Reading a nanobody interface, mutation by mutation

The target is a DUF2218 domain-containing protein from Tessaracoccus, or possibly one domain of it.

Target sequence: MNLGDPNSLSSVASVTTERPGRYGKQLVSHMSRRWGGDWSADTESGWIQLGETGRAEITAETDTLVMQVFAPDAETITRLEGAVGRHLVRFGAKDELTVAWTRDDDIPGTQQRWDDPEPEHDREHRPGGPSVS

Starting nanobody: QVQLQESGGGLVQPGGSLRLSCAASGLTNTNSLESWYRQAPGKERELVATTMSAFFLRQYADSVKGRFTISRDNAKNTVSLQMNSLKPEDTAVYYCNLLPYADLDSNEYWGQGTQVTVSS

A model of the two together, with the target as the first chain:
Amino acid sequence: MNLGDPNSLSSVASVTTERPGRYGKQLVSHMSRRWGGDWSADTESGWIQLGETGRAEITAETDTLVMQVFAPDAETITRLEGAVGRHLVRFGAKDELTVAWTRDDDIPGTQQRWDDPEPEHDREHRPGGPSVS
Amino acid sequence: QVQLQESGGGLVQPGGSLRLSCAASGLTNTNSLESWYRQAPGKERELVATTMSAFFLRQYADSVKGRFTISRDNAKNTVSLQMNSLKPEDTAVYYCNLLPYADLDSNEYWGQGTQVTVSS
């Protein structure tokens, strides 16, 4: 009866990988440690609370990790795409994972790649020549 | 490698304010989860506030919502907890915590704690 469905927007990404269960478990276990979540080995699926109003659902399928995020508005859904996607591509850097999100509205989803630069937060000056790239 | 140093604790009367700060060295990445926990004597350590600043994601314990604000100063590489309208039940040792997103084993780092005492 009451108007006010708080889950009005979602976005989904399907990530091809030979190890969807391992990445799914790793992602949920890491990201749920503060706000909440759980991974079920029996269903190879889990969920993550993301901040005050966000949520992710993570499911391992054959050769695919399916990730869906839910939020009440477009700005928040974009932030959740970034948070979930950046963590996954970092965990999956050796497999060169990429994430492309498909929104349930008319706004294009974001993308994250294993080789994306880390977000800057204080413009740290780099020392001379890196020893390893 | 990562070191956390807390400051700003002390004794304050009910209704007062304090600002805790946590300086991190060896880490400049805002994708990490940065949190404040507290532990009162005889109680379990509890999460007070957390932030993933690069994505503007924050959450607070119900008992502190509207009174406490977590924030990050990128220039100083510090995370802070502004505590207003303090109550006696806020008395605890407050700990800074960092969970780096780049740590594949999900190791986390803790500060040594700073005492906050709210008393008449």
């Amino acid at each position: 009866m009451n108007l006010g469905d708080p889950n009005s927007l979602s976005s989904v990404a399907s990530v091809t990988t030979e190890r969807p269960g391992r990445y799914g478990k790793q992602l949920v276990s890491h990201m749920s440690r503060r706000w909440g979540g759980d991974w079920s080995a029996d269903t190879e699926s889990g969920w993550i609370q993301l901040g005050e109003t966000g949520r992710a659902e993570i499911t391992a399928e054959t050769d695919t990790l399916v990730m869906q995020v839910f939020a009440p508005d477009a700005e928040t859904i974009t932030r959740l795409e970034g948070a979930v996607g950046r963590h996954l591509v970092r965990f999956g850097a050796k497999d060169e994972l990429t994430v492309a999100w498909t929104r349930d509205d008319d706004i294009p989803g974001t993308q994250q790649r294993w080789d994306d630069p880390e977000p800057e937060h204080d413009r740290e000056h780099r020392p001379g020549g890196p020893s390893v790239s | 490698q990562v070191q956390l140093q807390e400051s700003g604790g002390g004794l304050v009367q009910p209704g007062g304010s304090l600002r805790l700060s946590c300086a991190a060295s060896g880490l400049t990445n805002t994708n990490s989860l940065e949190s404040w926990y507290r532990q009162a004597p005889g109680k379990e350590r509890e999460l007070v506030a957390t932030t993933m600043s690069a994505f503007f994601l924050r959450q607070y314990a119900d008992s502190v919502k509207g009174r406490f604000t977590i924030s990050r100063d990128n220039a100083k590489n510090t995370v802070s907890l502004q505590m207003n309208s303090l109550k006696p039940e806020d008395t605890a040792v407050y700990y800074c915590n960092l969970l780096p997103y780049a740590d594949l084993d999900s190791n986390e780092y803790w500060g040594q704690g700073t005492q906050v005492t709210v008393s008449s």

The site on the target is largely helical. One stretch presents His30, Arg33, Arg34 and Trp35, another runs from Arg79 to Phe91, and nearby loops supply Glu52 and His121. Numbering is sequential along each chain, not by an antibody scheme.

All structures and outcomes here are computed, and none has been confirmed by experiment. Each mutant is made from the current lead, initially the starting nanobody, and is dropped unless it takes over.

Problem: The binder's CDR3 residues Leu99 and Glu108 respectively pack against target His30 and Arg33 and form salt bridges with Arg33 and Arg34. How does binding shift with L99K and E108R?

Solution: Predicted binding shifts far downward, and no reliable pose emerges. Two positive side chains facing two arginines probably cause repulsion.

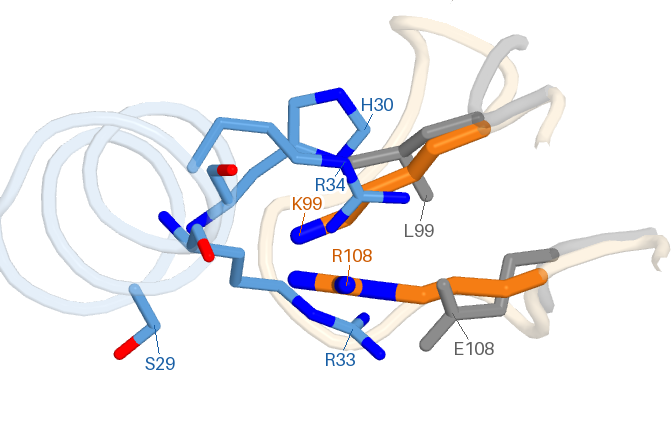
L99K and E108R overlaid on the earlier pose near target His30, Arg33 and Arg34, with old side chains gray, new ones orange and target residues blue. The close-ups each come from a single predicted structure, whose polar contacts are dashed; the text goes by what most predictions agree on, which may be fewer bonds.

Problem: Binder Phe55, in CDR2, lies against target Gly82, Ala83 and Arg86, while Pro100 in CDR3 grazes His30. Do F55D and P100Y make binding tighter, looser or the same?

Solution: Looser, by prediction. The binder repositions, Asp55 retains only Ala83, and Tyr100 finds no steady partner. Losing the aromatic cover over the helix may contribute.

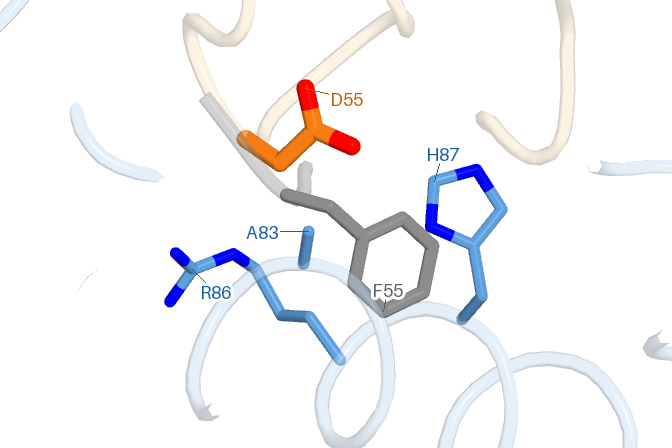
F55D near target Ala83, Arg86 and His87, with the old binder overlaid on the new pose.

Problem: Binder Met52, in CDR2, rests on target His87. Would M52Q be preferred over the current lead?

Solution: No, the lead is predicted to bind far better. The mutant has no dependable pose. Glutamine is similar in length but polar, suggesting that this spot needs a hydrophobic side chain.

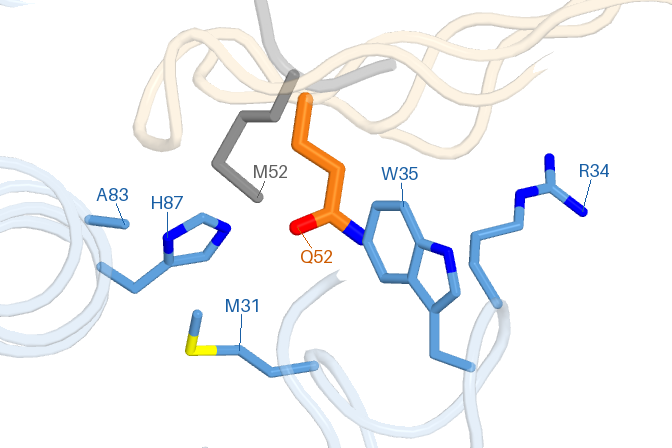
M52Q near target Met31, Trp35, Ala83 and His87.

Problem: Binder Tyr101, in CDR3, packs against target His87 and Arg90. Does Y101H hold on as well?

Solution: No, its modelled hold is much weaker. His101 keeps both partners and adds Phe91, which binder Leu104 loses. That exchange hardly explains so large a drop, though the smaller, more polar ring may fit poorly.

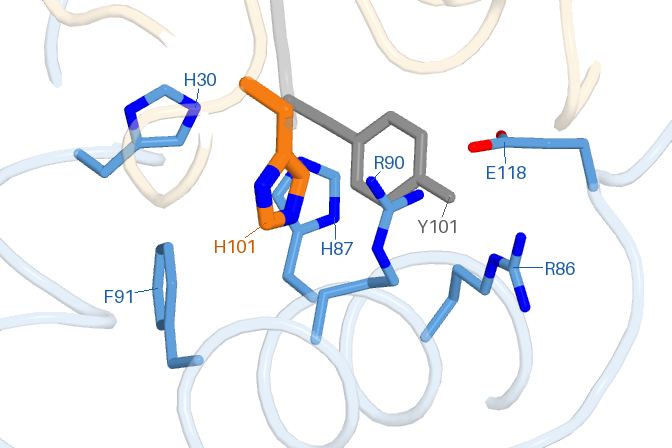
Y101H near target His87, Arg90 and Phe91.

Problem: Binder Leu57, in CDR2, nestles against target Trp35 and Leu80. Does L57W damage the interface?

Solution: Yes, predicted binding suffers badly, with no convincing pose. Tryptophan is probably too bulky for this hydrophobic niche.

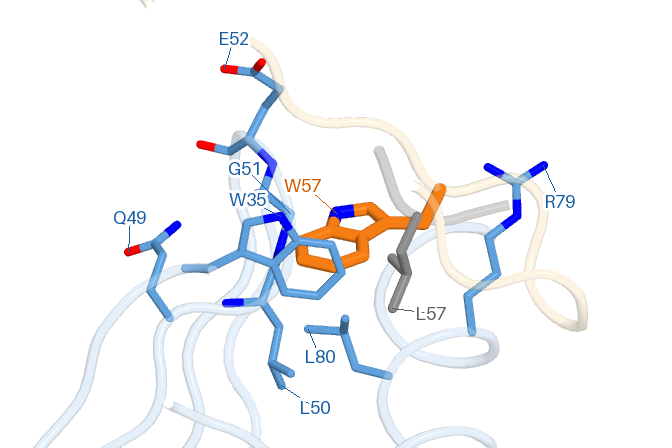
L57W overlaid on the earlier pose near target Trp35 and Leu80.

Problem: Binder Thr30, in CDR1, makes a backbone hydrogen bond to target His121, and Leu57 contacts Trp35 and Leu80. Which way do T30L and L57F shift binding?

Solution: Sharply downward in the prediction, leaving the pose uncertain. Crowding at 57 is again plausible, but T30L could also be responsible.

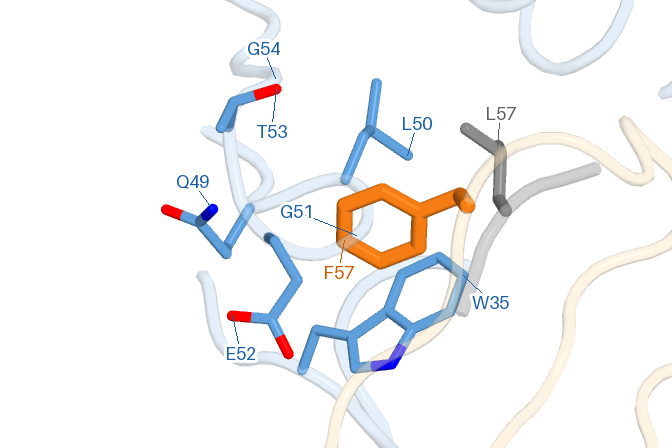
L57F overlaid on the earlier pose near target Trp35 and Leu50.

Problem: Binder Asn29, in CDR1, only brushes target His121. Is binding with N29L tighter, looser or the same?

Solution: Far looser, as computed, with no trustworthy pose. So faint a contact does not explain this; perhaps asparagine helps shape the loop.

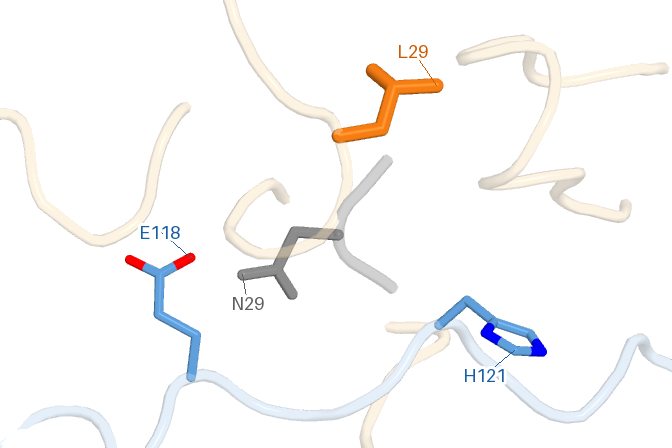
N29L near target Glu118 and His121.

Problem: Binder Thr28, in CDR1, makes a backbone hydrogen bond to target His121, and Thr50 in CDR2 sits against Trp35. Would T28H with T50E be preferred?

Solution: No, the current lead is expected to bind much better. No clear pose forms. Burying a charge against tryptophan could be costly, although the two mutations cannot be separated.

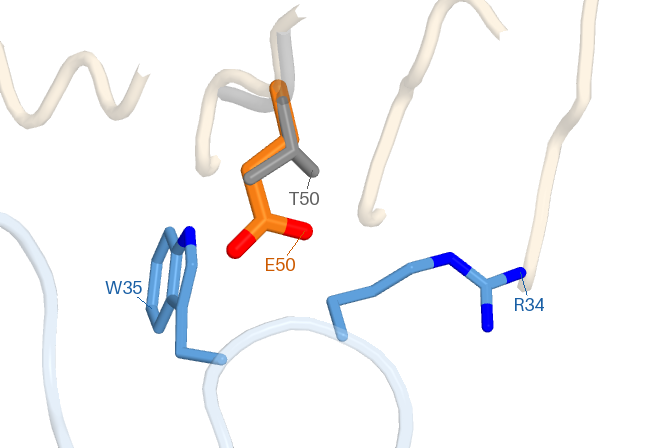
T50E overlaid on the earlier pose near target Arg34 and Trp35.

Problem: Binder Leu99 contacts target His30 and Arg33, and Glu108 pairs with Arg33 and Arg34. Does the nanobody hold on as well with L99Q and E108Y?

Solution: No, it is predicted to hold far less well, without a settled pose. No positive charge is added here, so losing the acid at 108 may be harmful in itself.

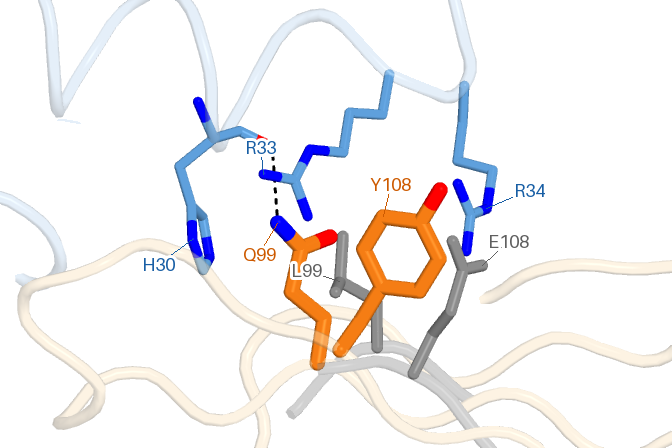
L99Q and E108Y near target His30, Arg33 and Arg34.

Problem: Binder Leu33, in CDR1, packs against target Arg34 and Trp35, and Tyr101 against His87 and Arg90. Do L33I and Y101F damage the interface?

Solution: No, predicted binding benefits, and this mutant becomes the current lead. Ile33 keeps only Arg34, while Phe101 adds Arg86 and Glu118 to its partners. Shedding the hydroxyl may let the ring settle better, though either mutation could supply the gain.

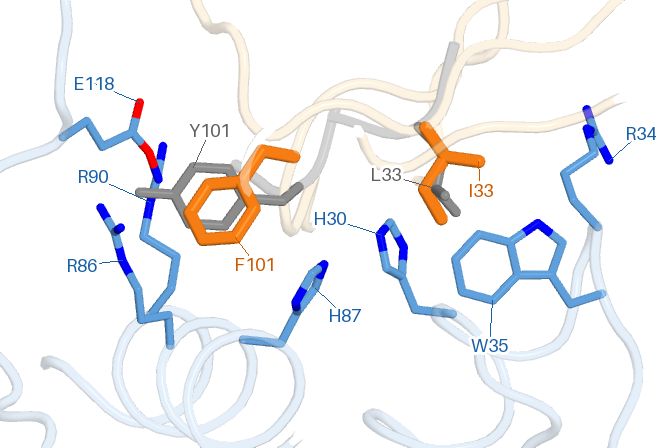
Y101F and L33I near target Arg34, Trp35, Arg86, His87, Arg90 and Glu118.

Problem: Binder Phe101 touches target Arg86, His87, Arg90 and Glu118, whereas Asn107 in CDR3 has no steady partner. How do F101Y and N107R shift binding?

Solution: The predicted shift is downward. Tyr101 reaches only His87 and Arg90, Arg107 makes no lasting contact, and binder Leu104 loses Phe91. This fits a preference for a nonpolar residue at 101, but the added charge may also matter.

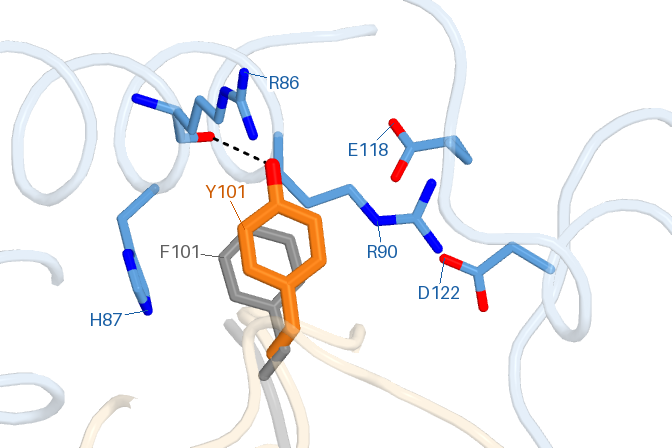
F101Y near target Arg86, His87, Arg90 and Glu118.

Problem: Binder Leu57 meets target Trp35 and Leu80, and Pro100 skims His30. What is the verdict on L57F with P100F?

Solution: Much looser predicted binding, with no reliable pose. Every mutant with an aromatic at 57 has fared badly, suggesting limited room, though losing proline could also unsettle CDR3.

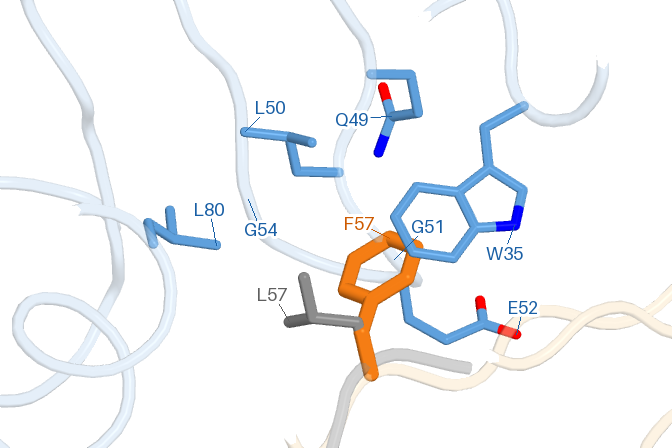
L57F overlaid on the earlier pose near target Trp35, Leu50 and Leu80.

Problem: In the current lead, binder Leu99 packs against target Arg33. Would L99E be preferred?

Solution: Yes, it is predicted to bind better and becomes the lead. Glu99 forms salt bridges with Arg33 and Arg34 and a hydrogen bond to His30. The pose shifts, bringing binder Gln59 into hydrogen bonds with the backbone of target Trp35 and Gly51, while binder Ile33 and Tyr37 lose Arg34. Charge complementarity is the likely reason, a benefit the earlier lysine and glutamine could not offer.

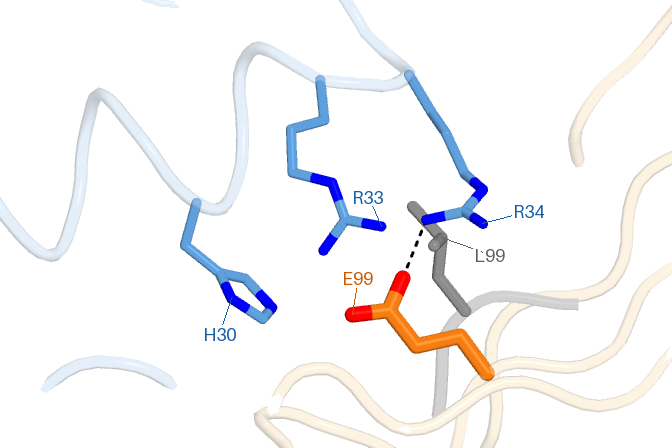
L99E near target His30, Arg33 and Arg34.

Problem: Binder Phe101 now rests on target Arg86 and His87, and Ser106 in CDR3 has no regular contact. Does the nanobody hold on as well with F101M and S106A?

Solution: Yes, and even better in the prediction, so both carry forward. Met101 keeps both partners and adds a backbone hydrogen bond to Arg90, while Ala106 remains unengaged. Binder Met52 gains Ala83 and Leu104 gains His87, although Tyr60 loses its bond to Glu52. Flexible methionine may fit the helix better, but its effect is not isolated.

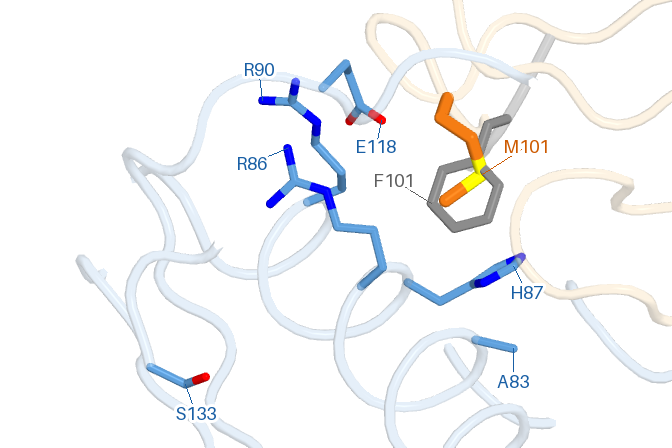
F101M near target Arg86, His87 and Arg90.

Problem: Binder Thr50 packs against target Arg34 and Trp35, and Met52 against Trp35, Ala83 and His87. Do T50L and M52T damage the interface?

Solution: Yes, computed binding suffers severely, and the pose becomes uncertain. Leucine may crowd position 50, or threonine may be too short and polar to replace methionine.

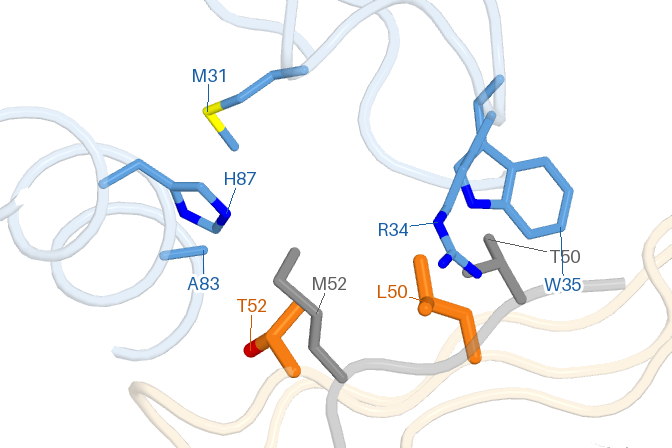
M52T and T50L near target Arg34, Trp35, Ala83 and His87.

Problem: In CDR3, binder Asn97 hydrogen-bonds to target Arg34, and Glu108 forms a salt bridge with it. How do N97L and E108V shift binding?

Solution: Steeply downward, by prediction. In an altered pose, Leu97 merely packs against Arg34, Val108 scarcely reaches either arginine, and binder Ser35 also loses its bond to Arg34. Stripping that arginine of polar partners is the probable cost.

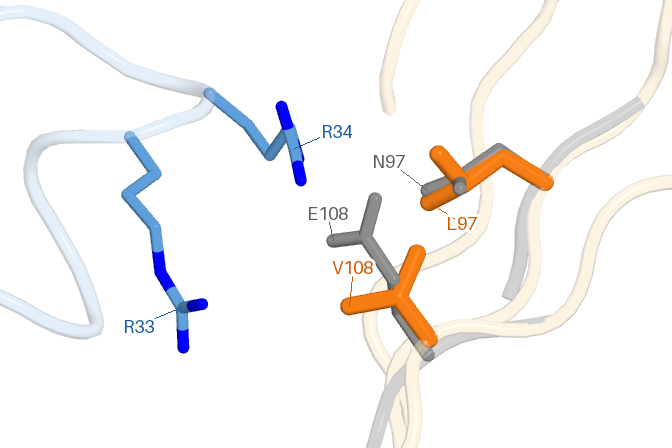
E108V and N97L near target Arg33 and Arg34, with the old binder overlaid on the new pose.

Problem: Binder Arg58, in CDR2, grazes target Trp35 and Gly51, while Met101 engages Arg86, His87 and Arg90. Do R58K and M101R give tighter, looser or unchanged binding?

Solution: Far looser, as modelled. Lys58 stays peripheral, Arg101 only brushes Arg90, and the pose moves, breaking binder Gln59's bonds to the target backbone. Repulsion between Arg101 and the target's arginines seems the likelier cause.

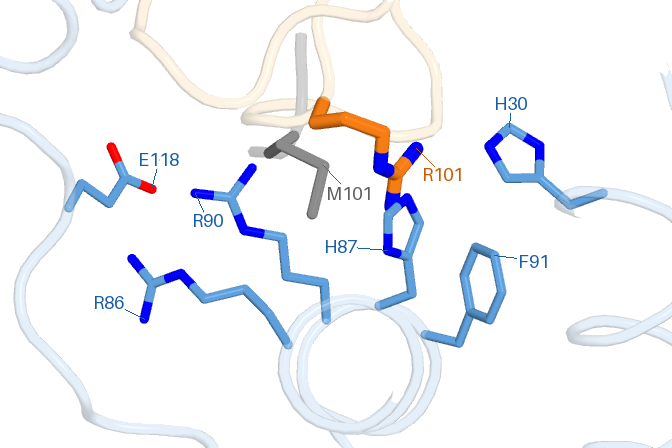
M101R near target Arg86, His87 and Arg90.

The best design overall carries L33I, L99E, Y101M and S106A relative to the start. It is predicted to bind far better, with a confidently modelled interface.

Final sequence: QVQLQESGGGLVQPGGSLRLSCAASGLTNTNSIESWYRQAPGKERELVATTMSAFFLRQYADSVKGRFTISRDNAKNTVSLQMNSLKPEDTAVYYCNLEPMADLDANEYWGQGTQVTVSS

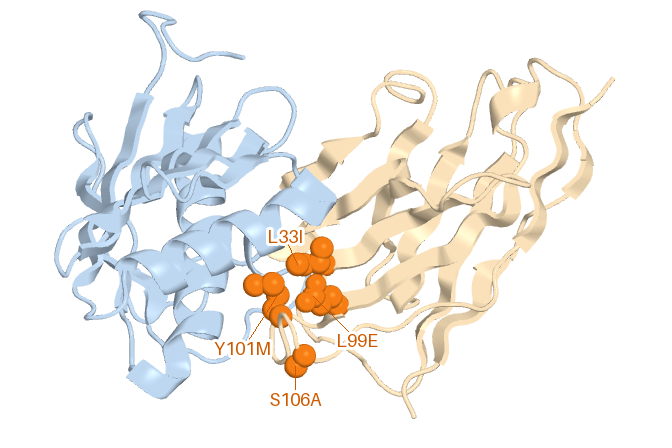
The final complex, with the target pale blue, the binder pale orange and side chains that differ from the start as orange spheres.

The predictions favor acidic and polar partners around target His30 and Arg34: binder Glu99 and Glu108 for salt bridges, with Ser35 and Asn97 for hydrogen bonds. Across target Trp35 and the helix from Arg79 to Phe91, they favor hydrophobic side chains of suitable size: Met52, Phe55, Leu57, Leu104, and methionine or phenylalanine at 101. Small Thr50 and hydrogen-bonding Gln59 complete the binder's hold on Trp35, and CDR1, with Asn29 retained, meets the His121 loop.

They disfavor positive charges facing the target's arginines, aromatics at 57, polar replacements at 52 or 101, and loss of the acid at 108. Since many mutations came in pairs, the clearest evidence is for Glu99 and against N29L, M52Q, L57W and Y101H.